# Mutating a nanobody against a Cupriavidus transcriptional regulator

A lone glycine, in a loop just past the end of a helix, marked the site studied here. It lay beside a helical surface rich in alanine, where small side chains left the backbone within reach. The target was a transcriptional regulator from Cupriavidus, possibly just one domain of it, and the binder was a 125-residue nanobody.

Target sequence: MNTPLNQSALASAVDALGGLSKAATALNVTTNRLANWLKRGVPAERCPDIEAATGVPCEVLRPDVNWQVLRRIPTHVHSNGELQQSVVSGDER

Starting nanobody: QVQLVETGGGLVQTGGSLRLSCKASGRTFVAYDMGWFRQAPGKERDFVAKISIRSGSTTYADSVKGRFTISRDNASNMVYLLMNNLKPEDTAVYYCAAQPAYLNLPMRPENVQYWGQGTQVTVSS

This is the structural model for those sequences.
């Protein structure tokens, strides 16, 4: 019988860091927040930071988020080749 | 961005020693296994050594076991490769490598996410 912690890539990264408390310190978040993320998912706006720190892709951290669309949506102004992507801050859990 | 920078390469005589260093920049390297690969002219990039982020456990290629020692200093974000009893066959460009620890896979080129630029080691007879 496996818990969500044993089945997720983030949980595997937490284990590699030596457990919840050590991982929270290494990721610069509180232990309670990290525990909540393991249970409910990482907030979409934090996924790029967690991917950078752990290598776990955003698509794995939040498979419910359409990352392909978010990364391709340009801003209102796209005439000079500059693109600005807005990531909605949301946690449906 | 994540960057790996190797130093410490050079020319050394057979039987000599050399210590390579790899500095990992940025705080984004907290959950990566680190390692070394090497590539001689005309050959594939071959595994040399790996060190785990968590416990410091190490793995070595058979050809270097007993001669090379990988170590890690998390406070300075440094990885080292101490190379003793060097042989001409150790001549290669040595690359620092970072692989996401959550993968829990052998360190192989296809699993490495970040590579350094490489440092030349030349062992003369």
């Amino acid at each position: 019988m496996n818990t969500p912690l044993n089945q997720s890539a983030l949980a595997s990264a937490v284990d590699a860091l030596g457990g919840l408390s050590k991982a929270a310190t290494a990721l610069n978040v509180t232990t309670n927040r990290l525990a909540n993320w393991l249970k409910r998912g990482v907030p979409a706006e934090r996924c790029p930071d967690i991917e950078a720190a752990t290598g776990v892709p955003c698509e794995v951290l939040r498979p419910d988020v359409n990352w392909q669309v978010l990364r391709r949506i340009p801003t209102h102004v796209h005439s000079n080749g500059e693109l600005q992507q807005s990531v909605v801050s949301g946690d449906e859990r | 961005q994540v960057q790996l920078v190797e130093t410490g390469g050079g020319l050394v005589q057979t039987g000599g020693s050399l210590r390579l260093s790899c500095k990992a920049s940025g705080r984004t390297f907290v959950a990566y296994d680190m390692g070394w690969f090497r590539q001689a002219p005309g050959k594939e990039r071959d595994f040399v050594a790996k060190i785990s982020i968590r416990s410091g456990s190490t793995t070595y290629a058979d050809s270097v076991k007993g001669r090379f020692t990988i170590s890690r200093d998390n406070a300075s974000n440094m990885v080292y490769l101490l190379m003793n009893n060097l042989k001409p066959e150790d001549t290669a460009v040595y690359y620092c490598a970072a692989q996401p620890a959550y993968l829990n896979l052998p360190m192989r080129p296809e699993n490495v996410q970040y590579w350094g630029q490489g440092t030349q080691v030349t062992v003369s007879s």

All structures and binding outcomes here were computed by a model that predicts structure, and none were measured. Each mutant was compared with its parent, the best design up to that point. Mutated positions belong to the nanobody and are numbered sequentially, without an antibody numbering scheme.

## 1. Positions 29, 32 and 102

The first mutant combined F to Y at position 29, Y to M at position 32 and Y to N at position 102. In CDR1, F29 grazed target A53 and Y32 rested on T54. In CDR3, Y102 lay against target A9, S12, A13, G55 and V56, and its backbone hydrogen-bonded to S12.

Predicted affinity decreased sharply, and the model could not place the nanobody reliably. Losing two contacting rings was a plausible cause, though no single mutation could be blamed.

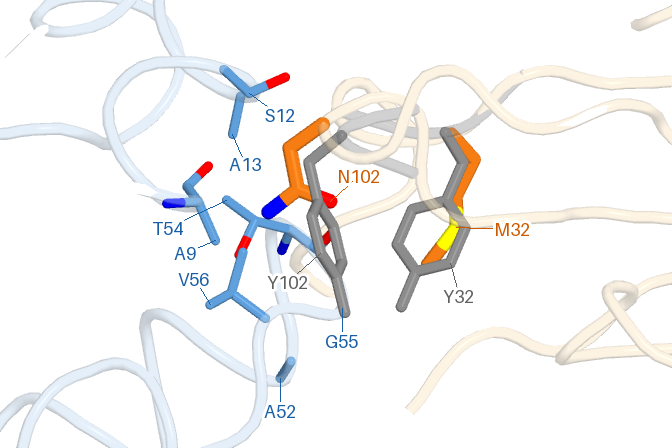
The mutations at 32 and 102, overlaid on the parent's pose near target S12, T54 and G55, with old side chains gray, new ones orange and target residues blue. These views use one predicted model apiece and draw its polar contacts as dashes; the text counts only contacts that most of the models share.

## 2. Position 102

Y to I at position 102 changed only the tyrosine that spanned the target's A9–A13 helix and G55 loop.

The result was a large decrease in predicted affinity, with no dependable pose. Isoleucine is hydrophobic, but its short, branched shape probably could not cover the same surface.

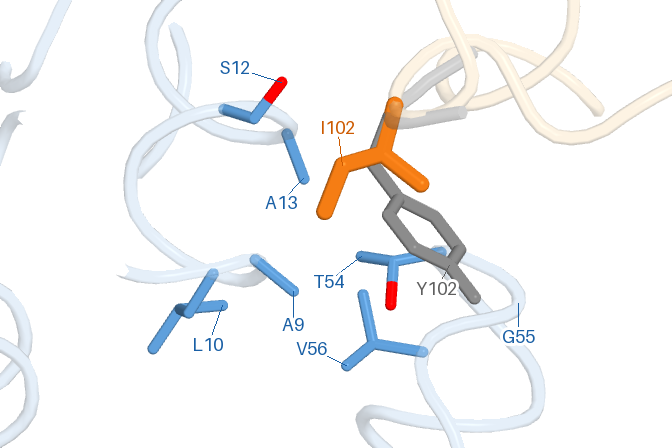
Y to I at 102, overlaid on the parent's pose near target A9, S12 and V56.

## 3. Position 54

R to Y at position 54 altered CDR2. The arginine formed a salt bridge with target D15, hydrogen-bonded to its backbone and touched A16.

Predicted affinity fell steeply, and the binding mode became uncertain. A neutral tyrosine cannot form that salt bridge, which may explain the loss.

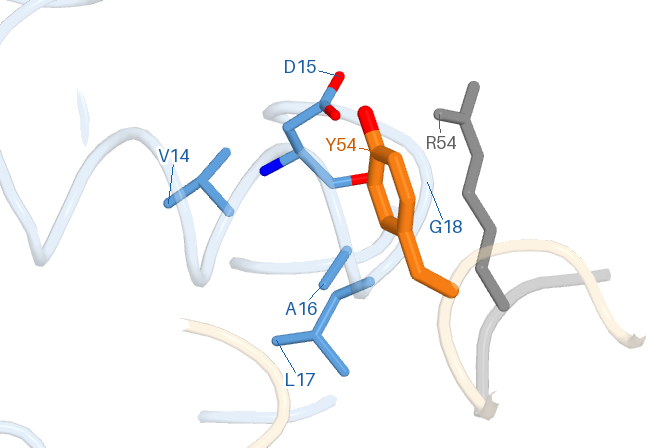
R to Y at 54, overlaid on the parent's pose beside target D15 and A16.

## 4. Position 31

Next came A to F at position 31. The alanine touched target L17 and T54 and shared a backbone hydrogen bond with A53.

Predicted affinity increased, and this mutant became the parent. F31 contacted target A13, L17, A23, A26, L27, A53 and T54. Burying a ring among these mostly nonpolar residues apparently outweighed losing both the hydrogen bond and nanobody V30's contacts with A26 and A53.

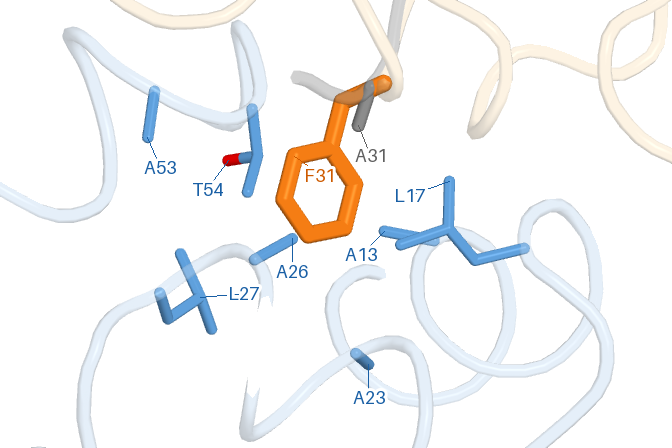
A to F at 31, among target L17, A23, A26 and L27.

## 5. Position 31

F to M at position 31 put a flexible chain in place of the ring nestled by target L17 and L27.

A steep decrease in predicted affinity followed, without a trustworthy pose. This patch seemed to need a rigid, flat shape as well as hydrophobicity.

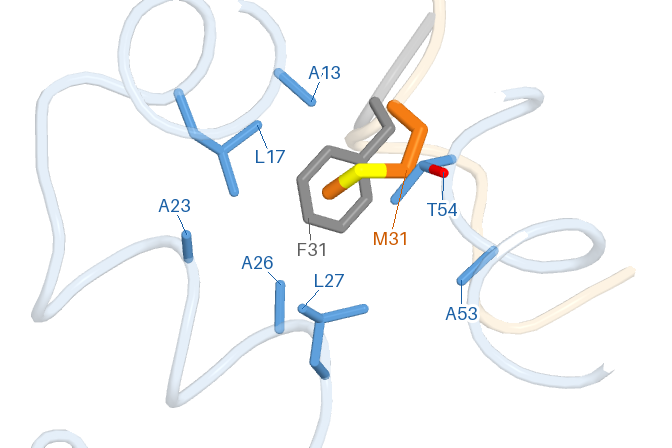
F to M at 31, overlaid on the parent's pose near target L17 and L27.

## 6. Position 102

Y to T at position 102 replaced a tyrosine that now also reached target P57.

The model lost confidence in the complex, and predicted affinity decreased greatly. Threonine retained a hydroxyl but presumably lacked the reach to span helix and loop.

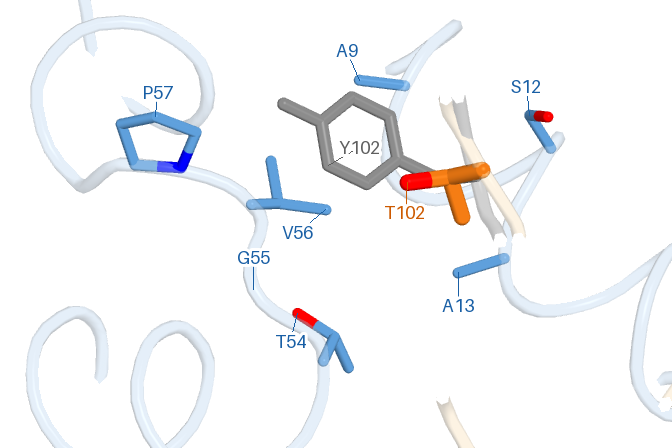
Y to T at 102, overlaid on the parent's pose near target S12, G55 and P57.

## 7. Position 102

Y to L at position 102 set a longer aliphatic residue where the ring met target A13 and V56.

Predicted affinity dropped heavily, leaving no credible pose. Like isoleucine, leucine was probably a poor substitute for a flat face.

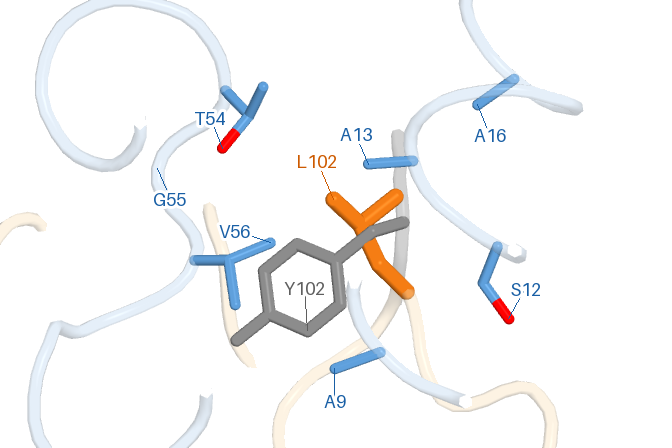
Y to L at 102, near target A9, A13 and V56.

## 8. Position 27

R to K at position 27 conserved the charge of a CDR1 residue that only brushed target A52 and A53.

This mutant showed increased predicted affinity and took over as parent. K27 hydrogen-bonded to the backbone of target A52. Carbonyls near a helix end often have hydrogen-bonding capacity to spare, and lysine may have reached this one more easily.

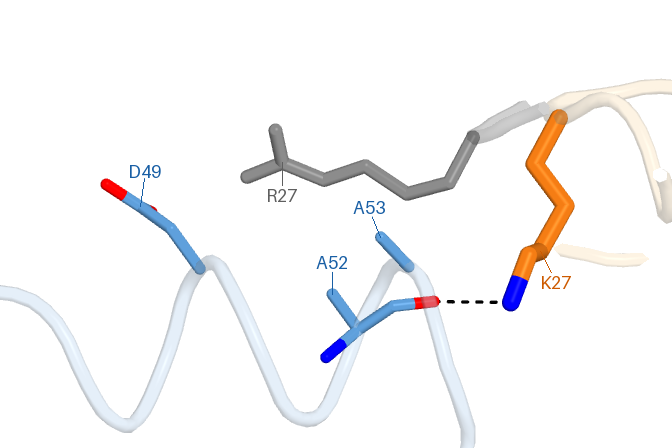
R to K at 27, beside target A52 and A53.

## 9. Positions 30, 32 and 53

This mutant carried V to G at position 30, Y to W at position 32 and I to Q at position 53. In the parent, V30 touched target L17, Y32 touched T54 and I53 touched A16.

Predicted affinity increased, so all three were carried forward. W32 lay against target A53, T54 and G55 and hydrogen-bonded to the A53 backbone, while G30 and Q53 made only glancing contact. Elsewhere, nanobody T28 gained contact with A53, and Y114 bonded to the A52 backbone. The indole was a plausible contributor, but its effect was not isolated.

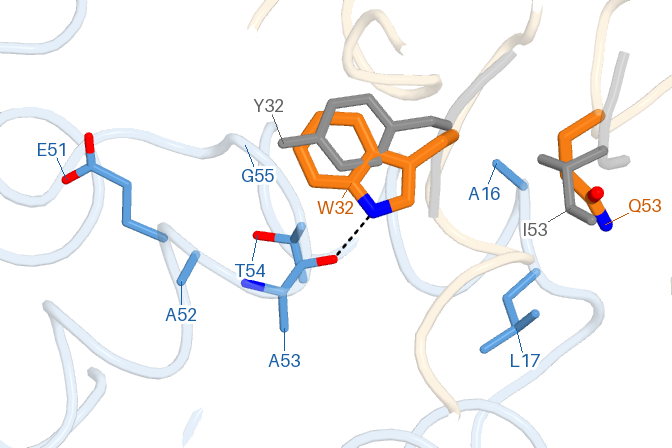
Y to W at 32 and I to Q at 53, with target A16, A53, T54 and G55.

## 10. Positions 28, 31 and 114

T to V at position 28 accompanied F to Y at position 31 and Y to F at position 114. T28 touched target A53, F31 filled the patch around L17, and Y114 bonded to the A52 backbone.

Predicted affinity decreased substantially, and no reliable pose emerged. Burying a hydroxyl at 31 or removing one at 28 or 114 could each have been costly.

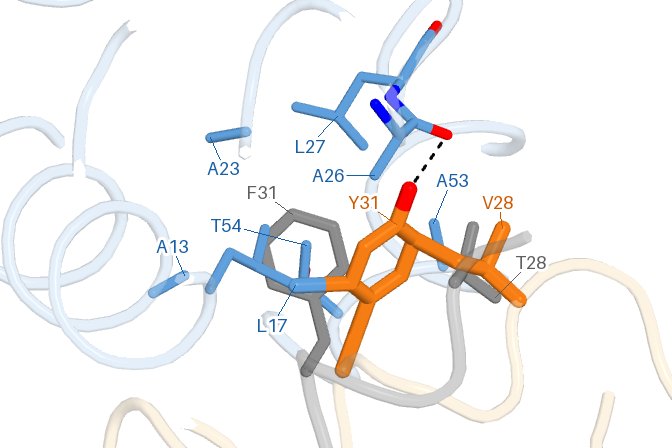
F to Y at 31 and T to V at 28, near target L17, L27 and A53.

## 11. Position 102

Y to K at position 102 replaced a ring that still covered target A9, S12, A13, G55 and V56, though the S12 hydrogen bond had gone.

Predicted affinity plunged, and the pose was unresolved. A flexible, charged chain likely suited this uncharged surface poorly.

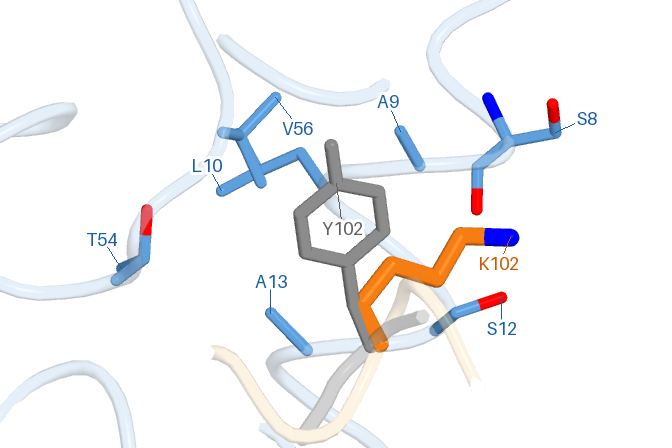
Y to K at 102, overlaid on the parent's pose near target A9, S12 and A13.

## 12. Position 32

W to F at position 32 shrank the ring that covered target A53 to G55 and bonded to the A53 backbone.

Predicted affinity decreased. F32 touched only A53, and a new hydrogen bond from nanobody Q113 to the target E51 backbone did not compensate. Tryptophan's larger face and ring NH probably both helped.

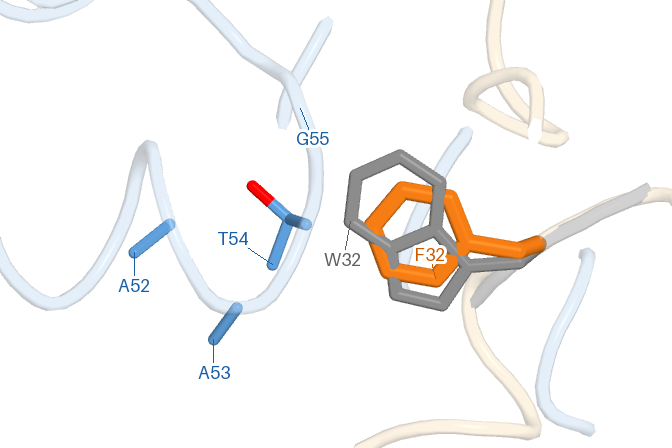
W to F at 32, beside target A53, T54 and G55.

## 13. Positions 30, 32 and 113

G to I at position 30 joined W to F at position 32 and Q to R at position 113. G30 skimmed target L17, W32 bonded to A53, and Q113 lightly touched E51, A52 and G55.

The decrease in predicted affinity was large. Yet I30 contacted target L17 and A26, R113 formed a salt bridge with E51, and nanobody Y102 reached P57. F32 kept the packing but lost the hydrogen bond. These contacts did not explain so great a loss.

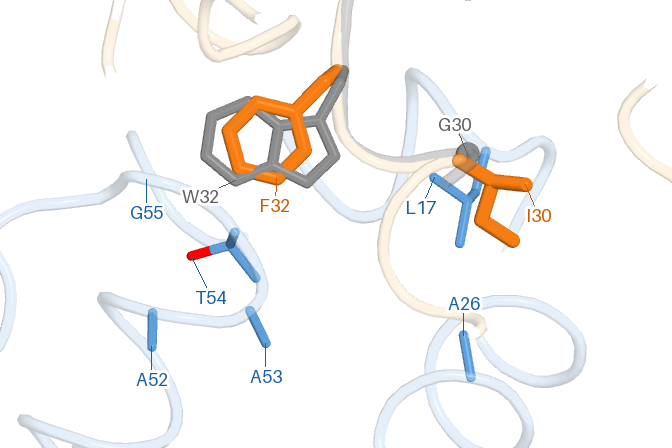
W to F at 32 and G to I at 30, with target L17, A26 and A53.

## 14. Positions 28, 31 and 102

Here the mutations were T to E at position 28, F to L at position 31 and Y to S at position 102. T28 rested on target A53, while the rings covered the patches around L17 and S12.

Predicted affinity fell far below the parent's, with no convincing pose. Removing both rings probably stripped away much of the packing, obscuring any effect of the glutamate.

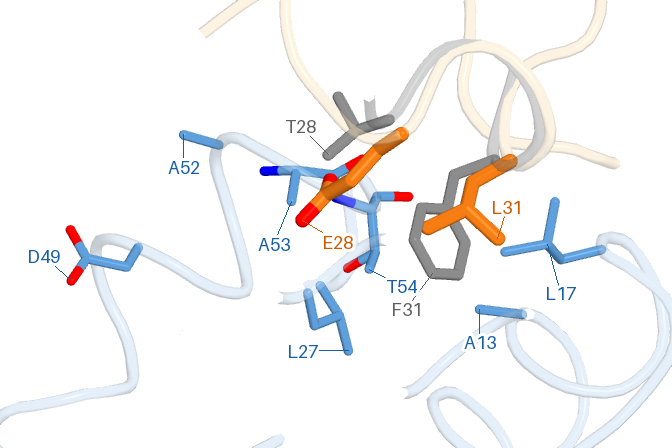
F to L at 31 and T to E at 28, overlaid on the parent's pose near target L17, L27 and A53.

## 15. Positions 31, 54 and 100

F to Y at position 31 was paired with R to L at position 54 and P to L at position 100. F31 sat by target L17, R54 now contacted only A16, and P100 lay on G55.

Predicted affinity decreased markedly, and the placement was unreliable. Tyrosine at 31 was shared with mutant 10, but losing the arginine or the loop-stiffening proline could also have mattered.

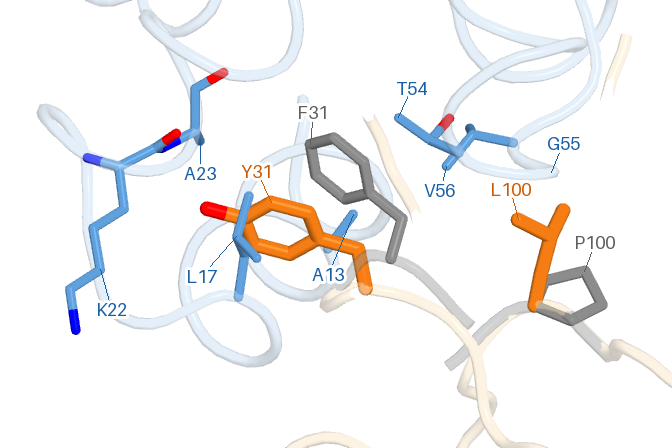
F to Y at 31 and P to L at 100, overlaid on the parent's pose near target L17, A23 and G55.

## 16. Position 102

Y to F at position 102 removed just the hydroxyl from the ring lying between target S12 and G55.

Predicted affinity decreased, though less than with the nonaromatic replacements. F102 kept the same partners, suggesting that the ring sustained the pose. The contacts did not reveal why the hydroxyl helped.

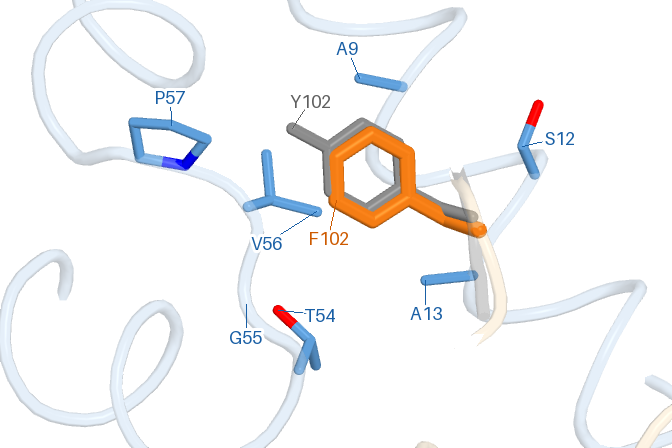
Y to F at 102, against target A9, S12, A13, G55 and V56.

## 17. Position 102

Y to S at position 102 put a small polar residue where tyrosine bridged target A13 and V56.

Predicted affinity suffered a large decrease, and no pose could be trusted. A hydroxyl without the ring was apparently insufficient.

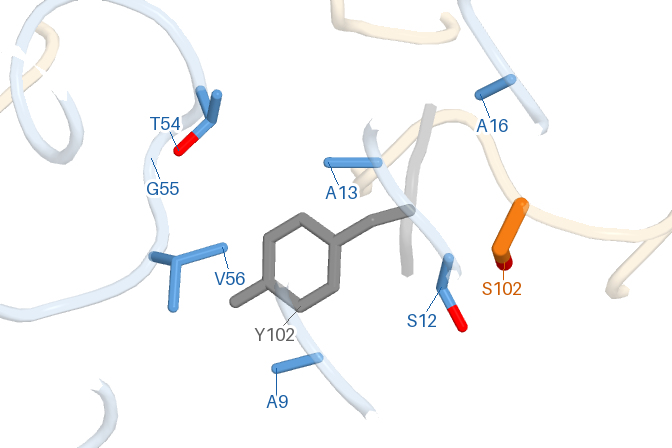
Y to S at 102, near target S12, A13 and V56.

## What the predictions favored

The best design was mutant 9, which carried K27, G30, F31, W32 and Q53. Its modelled interface was confident, and its predicted affinity was far above the starting nanobody's.

Final nanobody: QVQLVETGGGLVQTGGSLRLSCKASGKTFGFWDMGWFRQAPGKERDFVAKISQRSGSTTYADSVKGRFTISRDNASNMVYLLMNNLKPEDTAVYYCAAQPAYLNLPMRPENVQYWGQGTQVTVSS

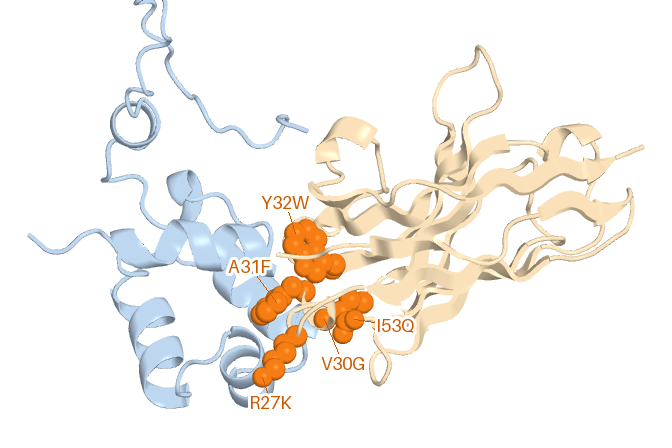
The final complex, with the target pale blue, the nanobody pale orange and side chains that differ from the start as orange spheres.

The predictions favored three aromatic residues on the binder: phenylalanine at 31 in the nonpolar patch around target L17 and L27, tryptophan at 32 along A53 to G55, and tyrosine at 102 between the A9–A13 helix and G55 loop. Hydrogen bonds from W32 and Y114 to the target's A53 and A52 backbone accompanied this packing, with T28, R54 and P100 adding contacts. Lysine was preferred to arginine at 27, although its hydrogen bond did not persist.

The changes to avoid were nonaromatic residues at 102, methionine at 31, tyrosine at 54 and, less severely, phenylalanine at 32 or 102. Tyrosine and leucine at 31 remained suspect but were never tried alone. Overall, this target appeared to want well-fitted rings over its small side chains, supported by hydrogen bonds to its exposed backbone.